Biochemist: The site on this cyanobacterial DUF1257 domain-containing protein mixes acidic loops with hydrophobic side chains on strands. How does a nanobody repay the cost of stripping water from such a surface?

The target: MSHFSTLRTKVTDAAILTSALNDLGISVQTDADVRGYNGQQIRADIVAVLEGEYDLGWSQNADGSFDLIADLWGVAKRHNQTELINSINQKYAINKTLSEVKRTGLNNANVSLVLQ

The starting nanobody: QVQLQESGGGLVQPGGSLRLSCSASGSTFNIDVMGWYRQALGKQRELVANIAKAGATNYIDSVKGRFTISRDNAKNMVYLQMNSLKPEDTAVYFCNARGRRRDNPPQRIDYWGQGTQVTVSS

The predicted pose of the binder on its target:
């Protein structure tokens, strides 16, 4: 019996996702196993190694987006999973916007006004 | 079942260029992402670059601006153009194809080539 869920996300950039996790103080492994119920594991591209016995994972799809893969019931034992996932998604969006501004050459003052 | 064949490795001087190619054959319908990994002597295999079927790319920081990954979906080919090569790029480069079995939840399946040696040495 598997308790792993797969959820589509708007994540499309592995390096930006990694930076978001690091900014939140979350340990990151790449090309690693996501821990789940009863010692079950699923390989993912990026793994957020959480306190406890459960992790979050992301794996890329054919369209370039990443799916979130996790045993969310297990994650909920130590974390507010909704708040955690929302924080990751928010930080990802901020970091992606900042990255796109640097690539296109907009100055930092304009970026500060947009992010407010 | 997917079979991968790499080509294009070799010996090159620092600052030189190489182009790696990988062909995928077999049951390639479910392949979502193709890419290149490398393994230097005494180190773990690491991602270099990958490319999704729709064209989105990812690179590790140490190769950004020097390496370019591309793919030809009609031919199931993936290419890695390696410019401005450095001695630290020396490794066996493996083509990778990954897809999903239609389990619940879907399981990642990886297919690997045999590897091609890239040596950057003066």
């Amino acid at each position: 019996m598997s308790h792993f869920s797969t959820l589509r996300t708007k994540v499309t950039d592995a390096a930006i996702l990694t930076s978001a996790l690091n900014d939140l103080g979350i340990s990151v492994q790449t090309d690693a196993d996501v821990r789940g119920y009863n010692g079950q594991q699923i390989r993912a591209d990026i793994v957020a190694v959480l306190e406890g016995e459960y992790d979050l994972g992301w794996s890329q799809n054919a369209d370039g987006s990443f799916d979130l893969i996790a045993d969310l019931w297990g994650v909920a034992k130590r974390h507010n999973q909704t708040e955690l996932i929302n924080s990751i998604n928010q930080k990802y969006a901020i970091n992606k916007t900042l990255s796109e501004v640097k690539r296109t050459g907009l100055n930092n003052a304009n970026v500060s006004l947009v992010l407010q | 079942q997917v079979q991968l064949q790499e080509s294009g490795g070799g010996l090159v001087q620092p600052g030189g260029s190489l182009r790696l190619s990988c062909s995928a054959s077999g049951s390639t319908f479910n392949i979502d992402v193709m890419g290149w990994y490398r393994q230097a002597l005494g180190k773990q295999r690491e991602l270099v670059a990958n490319i999704a079927k729709a064209g989105a790319t990812n690179y590790i920081d140490s190769v950004k601006g020097r390496f370019t990954i591309s793919r030809d979906n009609a031919k199931n080919m993936v290419y890695l153009q390696m410019n401005s090569l450095k001695p630290e790029d020396t490794a066996v480069y493996f083509c990778n194809a990954r897809g999903r079995r239609r389990d619940n939840p879907p399981q990642r399946i990886d297919y690997w080539g045999q590897g091609t040696q890239v040596t950057v040495s003066s």

Structural biologist: Generally by supplying polar partners and a close fit. All structures and outcomes here are computed, with each effect judged from a predicted interface and nothing measured. Numbering runs sequentially along each chain.

Biochemist: Take the binder's CDR2, with serine in place of Ala54 and glutamine in place of Asn58.

Structural biologist: The modelled interaction gets stronger. Ser54 keeps alanine's backbone hydrogen bond to target Ala62 and adds a bond to the backbone of Asp63. Asn58 bonded to the target backbone at Ala14, whereas the longer glutamine also reaches Thr12 and rests against Phe66. Either swap could be responsible, and both enter the template, the best design so far.

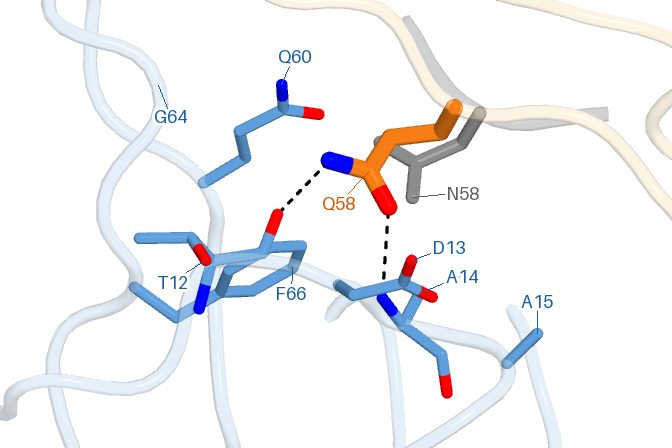
Glutamine in place of Asn58 near target Thr12, Ala14 and Phe66, with the old side chain gray, the new orange and the target blue. Dashes in these pictures mark polar contacts in a single prediction; the discussion ignores those that don't recur across predictions.

Biochemist: What about isoleucine in place of Ala52, also in CDR2?

Structural biologist: That design ranks far lower, with no reliable placement on the target. Ala52's methyl lies against target Ala62, and a branched side chain probably cannot fit there.

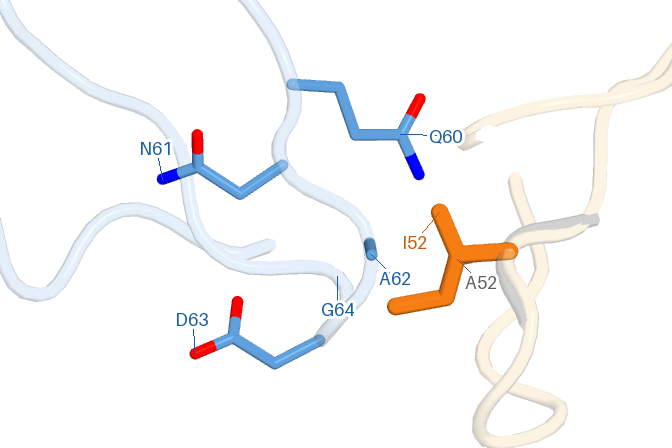
Isoleucine in place of Ala52, overlaid on the template's pose near target Gln60 and Ala62.

Biochemist: And threonine in place of Ala52, with tyrosine in place of Asp32 in CDR1?

Structural biologist: It is much inferior by the score. Both original residues touch target Ala62, but the variant has no dependable pose. Threonine branches like isoleucine, so crowding is plausible, though tyrosine may contribute.

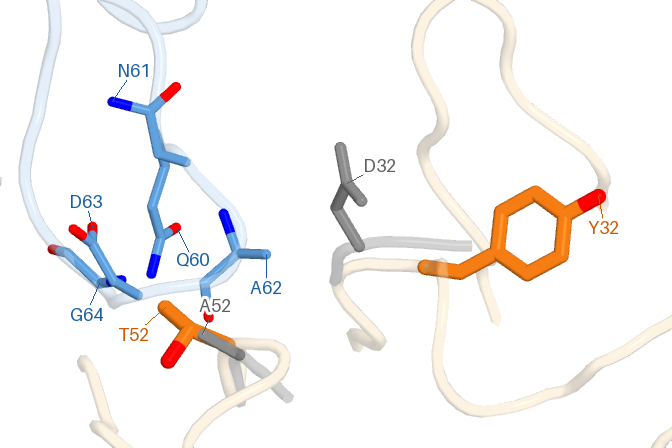
Threonine in place of Ala52 and tyrosine in place of Asp32, overlaid on the template's pose near target Asn61 and Ala62.

Biochemist: In CDR3, what does histidine in place of Arg108 do?

Structural biologist: The modelled interaction gets far weaker, and the docking becomes uncertain. Arg108 forms salt bridges with target Asp31 and Asp45 and lies against Arg43. Histidine, shorter and mostly neutral, presumably cannot serve both carboxylates.

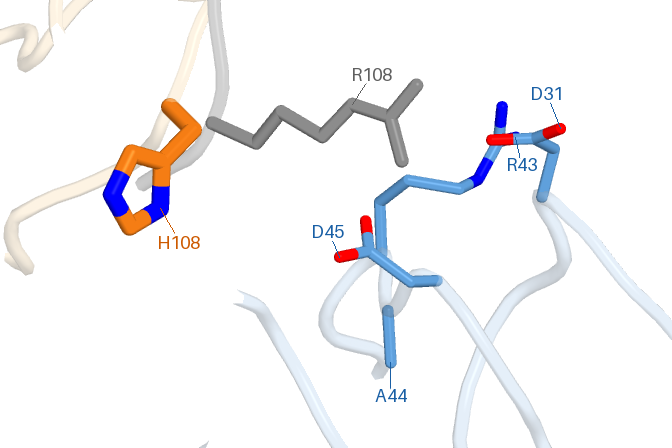
Histidine in place of Arg108, overlaid on the template's pose near target Asp31, Arg43 and Asp45.

Biochemist: Suppose histidine in place of Arg108 comes with glycine in place of Asn50, in CDR2.

Structural biologist: This too ranks far lower. Asn50 only grazes target Gln60, and the variant yields no credible complex. Histidine alone already does that, so we learn little about glycine.

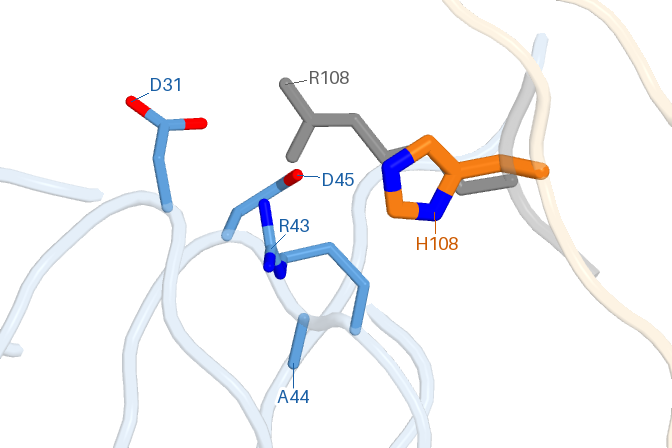
Histidine in place of Arg108, from the double swap, overlaid on the template's pose near target Asp31 and Asp45.

Biochemist: How about valine in place of Lys53 in CDR2 and isoleucine in place of Pro106 in CDR3?

Structural biologist: This is expected to be a stronger binder, and becomes the template. Valine keeps lysine's packing and backbone bond with target Ala62. Pro106 had no stable contact, but isoleucine settles against target Phe4, Ser5, Thr6 and Ile69. The binder's Pro105 leaves Phe4 and Ile42, while its Gln107 picks up Ile42. Burying that largely hydrophobic patch is a likely benefit, although neither swap is isolated.

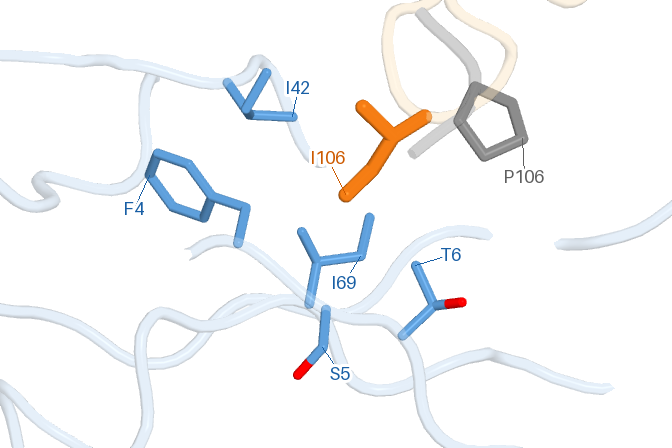
Isoleucine in place of Pro106, with target Phe4, Thr6, Ile42 and Ile69.

Biochemist: And valine in place of Thr28, in CDR1?

Structural biologist: It ranks about level, so the template keeps threonine. Neither residue holds a contact with the target, which may be why exchanging a hydroxyl for a methyl matters so little.

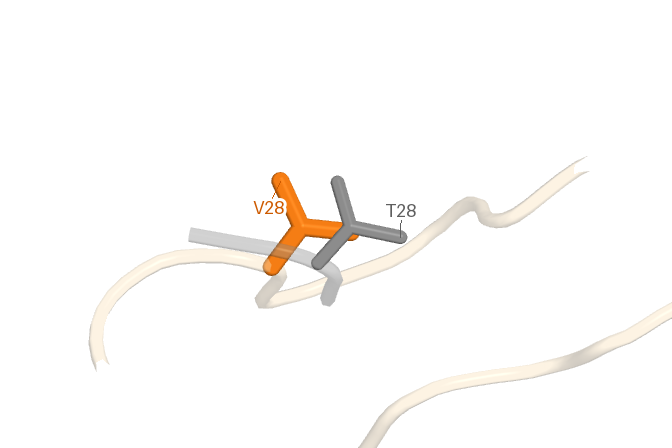
Valine in place of Thr28, with no target residue close enough to draw.

Biochemist: What of tyrosine in place of Asp32 with alanine in place of Ser54?

Structural biologist: The design is inferior by the score. Tyrosine merely brushes target Ala62, where aspartate packed, and alanine loses serine's bonds to the Ala62 and Asp63 backbone. The binder's Arg100 gains a bond to target Ser59, but its Ala52, Gln58 and Gln107 lose packing. The missing hydroxyl may loosen CDR2, though the swaps cannot be separated.

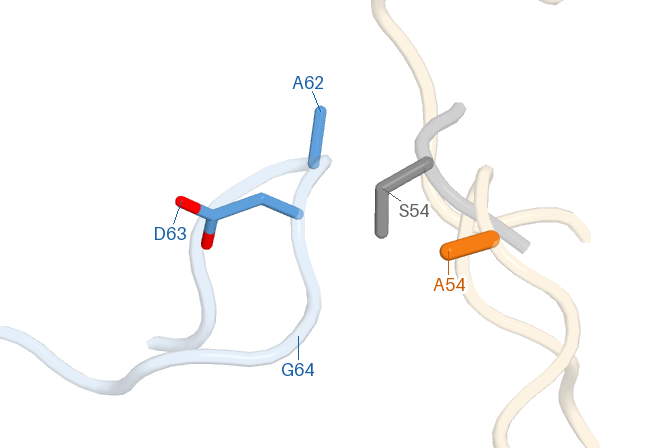
Alanine in place of Ser54, with target Ala62, Asp63 and Gly64.

Biochemist: Then serine in place of Asp32 and proline in place of Ser54?

Structural biologist: A much weaker binder is expected, and no pose is trustworthy. Both old residues met the target's loop at Ala62. Proline has neither a hydroxyl nor an amide hydrogen and restricts the backbone, so it could disrupt that pairing. Ser32's share is unknown.

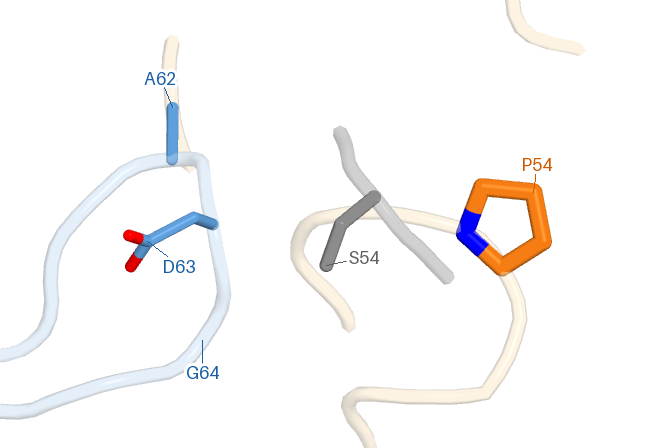
Proline in place of Ser54, overlaid on the template's pose near target Ala62 and Asp63.

Biochemist: Within CDR1, consider serine in place of Phe29 and tyrosine in place of Asp32.

Structural biologist: The modelled interaction gets much stronger, and both swaps join the template. Tyrosine covers target Asn61 as well as Ala62, while neither residue at binder position 29 makes steady contact. Framework Lys64 gains a salt bridge to target Asp13, although binder Val53 loses its hold on Ala62, and Ile106 on Ser5. Tyr32 also appears in lower-ranking designs, so its value may depend on its neighbours, perhaps through Ser29 reshaping the loop.

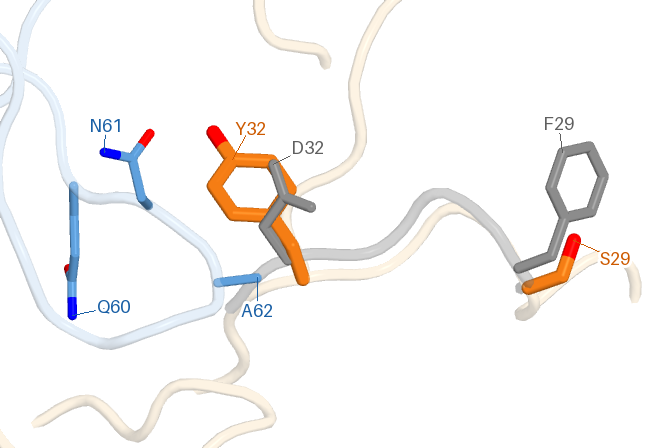
Tyrosine in place of Asp32 and serine in place of Phe29, with target Gln60, Asn61 and Ala62.

Biochemist: What happens with glycine in place of Ser54 and asparagine in place of Gln58?

Structural biologist: That ranks far lower. Glycine retains only the backbone-to-backbone bond with target Ala62. Asparagine, one methylene shorter, just skims Thr12, Ala14 and Phe66, which glutamine engaged. The binder's Tyr37 and Arg98 also lose their bonds to target Asp31, suggesting that changes in CDR2 spread across the interface.

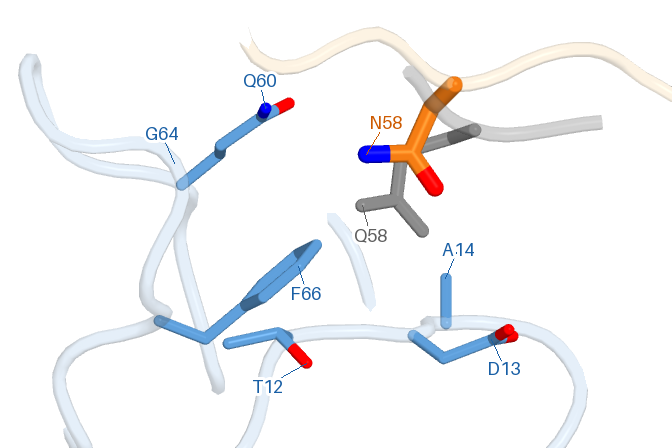
Asparagine in place of Gln58, with target Thr12, Ala14 and Phe66.

Biochemist: And proline in place of Ala52 with threonine in place of Ala56, both in CDR2?

Structural biologist: By the score, it is far inferior. Proline extends alanine's contact with target Ala62 to Gln60 and Gly64, while position 56 stays marginal beside Asp63 and Gly64. The binder's Arg98 and Arg108 gain hydrogen bonds, but its Val33 leaves target Gln60 and its Tyr37 leaves Asp31. Added bulk may shift the binder, buying new contacts at the expense of established ones.

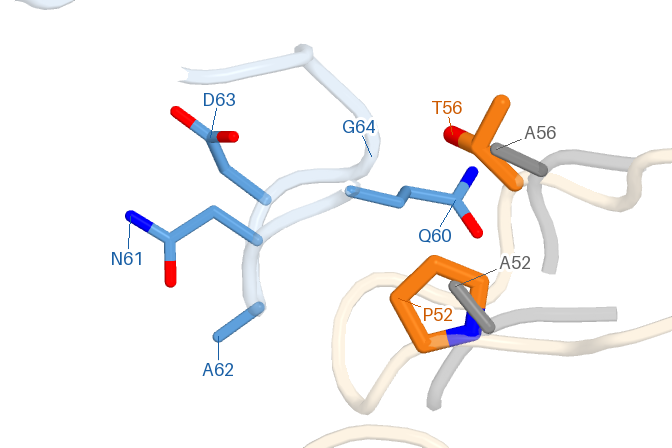
Proline in place of Ala52 and threonine in place of Ala56, with target Gln60, Ala62 and Gly64.

Biochemist: How does threonine in place of Gly99, in CDR3, fare?

Structural biologist: It ranks higher and is carried forward. Neither residue has a lasting target contact, so direct contacts do not explain this. An unfavorable approach between binder Arg108 and target Arg43 disappears, and threonine may stiffen the loop, but that is conjecture.

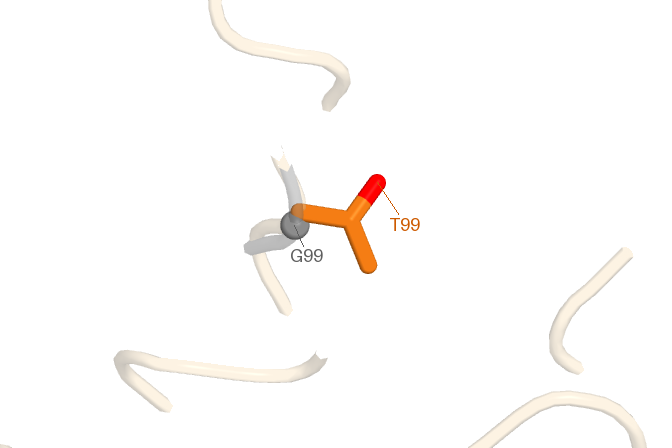
Threonine in place of Gly99, with no target residue near enough to draw.

Biochemist: What about valine in place of Gln58 and, in CDR3, histidine in place of Arg98?

Structural biologist: The modelled interaction weakens greatly, leaving no convincing pose. Valine's side chain cannot make glutamine's hydrogen bonds to target Thr12 and Ala14, and histidine is a poor substitute in arginine's salt bridges to Asp31 and Asp45. Either loss might suffice.

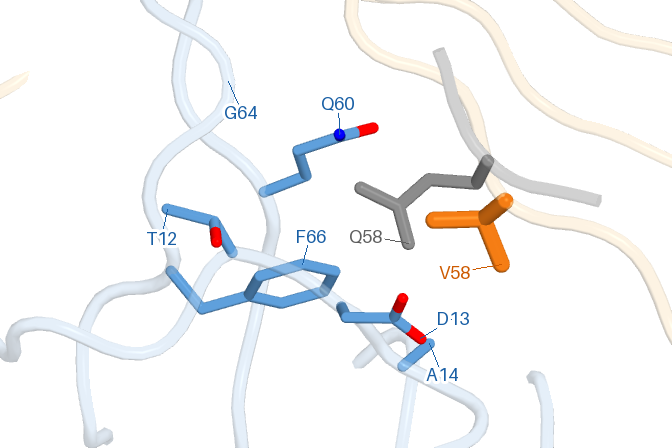
Valine in place of Gln58, with target Thr12, Ala14 and Phe66.

Biochemist: And leucine in place of Val33, in CDR1, with isoleucine in place of Val53?

Structural biologist: Expect a far weaker binder. Leucine still meets target Gln60, and isoleucine presses on Ala62, which valine scarcely reached. Yet despite some new contacts elsewhere, the binder's Tyr37 and Arg98 let go of target Asp31. The larger side chains perhaps nudge the binder out of register.

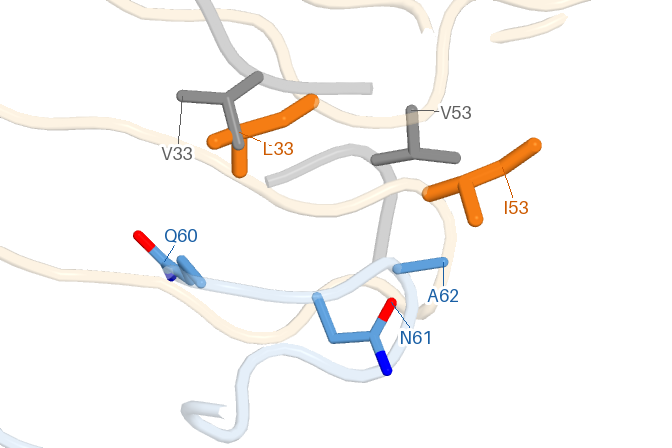
Leucine in place of Val33 and isoleucine in place of Val53, with target Gln60, Asn61 and Ala62.

Biochemist: What does glycine in place of Arg108 give?

Structural biologist: A design that ranks far lower and has no settled pose. No side chain remains to bridge target Asp31 and Asp45 or lie against Arg43. This suggests that histidine's problem is losing arginine's chemistry, more than any clash of its ring.

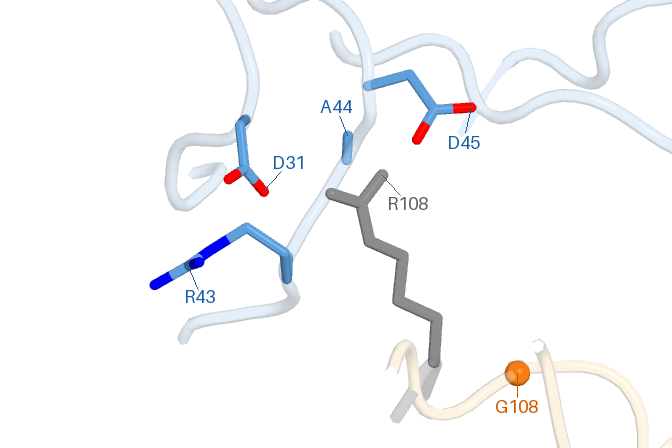
Glycine in place of Arg108, overlaid on the template's pose near target Asp31, Arg43 and Asp45.

Biochemist: And phenylalanine in place of Arg108, with alanine in place of Ser54?

Structural biologist: It is greatly inferior by the score, and cannot be placed with confidence. Phenylalanine offers target Asp31 and Asp45 no charge, and alanine lacks serine's hydroxyl for the loop at Asp63. The other swaps at position 108 suggest that losing arginine is enough.

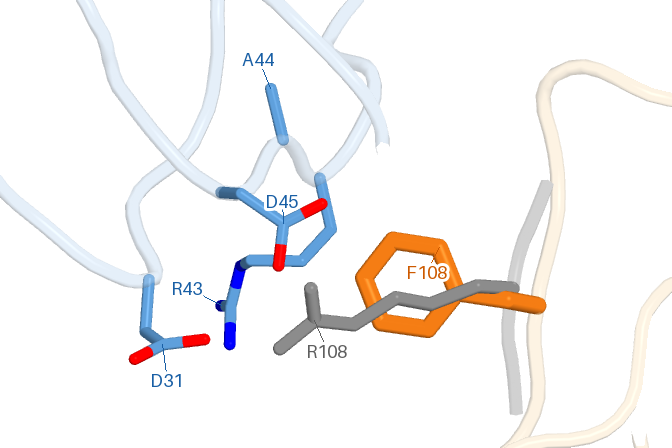
Phenylalanine in place of Arg108, overlaid on the template's pose near target Asp31, Arg43 and Asp45.

Biochemist: How about isoleucine in place of Ala52 and proline in place of Val53?

Structural biologist: The modelled interaction gets much weaker, again without a reliable pose. Ala52 nestles against target Ala62, which Val53 hardly touches. Isoleucine alone was similarly costly in an earlier template, so proline need not be the cause.

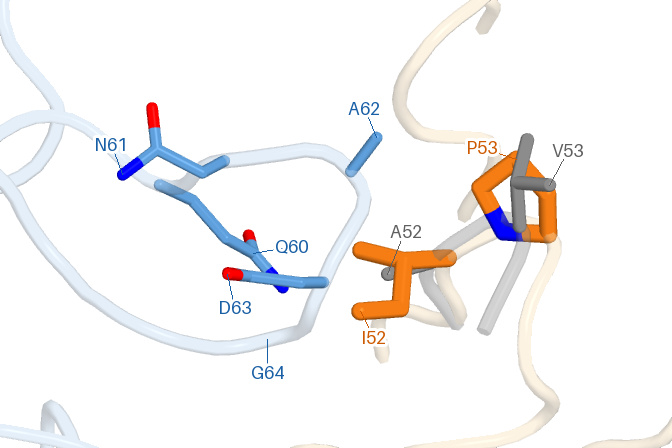
Isoleucine in place of Ala52 and proline in place of Val53, overlaid on the template's pose near target Gln60 and Ala62.

Biochemist: Which design comes out best overall?

Structural biologist: The template carrying Ser29, Tyr32, Val53, Ser54, Gln58, Thr99 and Ile106. It ranks far above the start, and its interface is confidently predicted.

Its sequence: QVQLQESGGGLVQPGGSLRLSCSASGSTSNIYVMGWYRQALGKQRELVANIAVSGATQYIDSVKGRFTISRDNAKNMVYLQMNSLKPEDTAVYFCNARTRRRDNPIQRIDYWGQGTQVTVSS

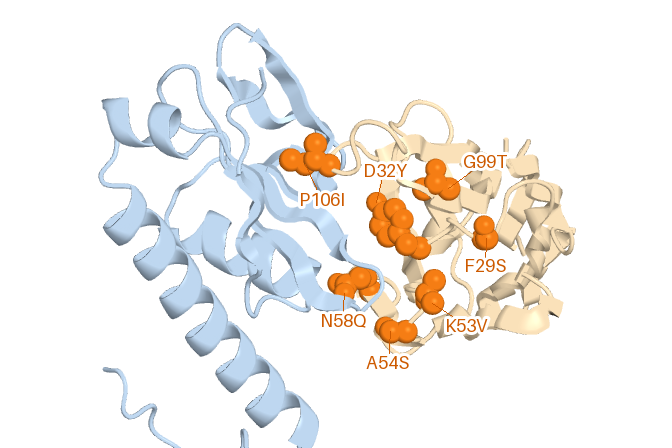
The final complex, target pale blue and binder pale orange, with side chains that differ from the start as orange spheres.

Biochemist: So what does this target want from a binder?

Structural biologist: The predictions favor arginine at binder position 108, most clearly of all, sharing target Asp31 and Asp45 with Arg98, while framework Tyr37 bonds to Asp31 and Lys64 pairs with Asp13. For the target's exposed backbone they favor polar side chains of suitable reach: Ser54 at Ala62 and Asp63, and Gln58 at Thr12 and Ala14. Packing comes from binder Ile106 on target Ile42 and Ile69, small Ala52 on Ala62, Val33 on Gln60, and Tyr32, accompanied by Ser29, on Ala62. Much of that evidence comes from paired swaps.

They argue against removing the charge at binder position 108 or enlarging 52 and, less certainly, against replacing Arg98, shortening Gln58, dropping Ser54's hydroxyl or enlarging 33 and 53 together.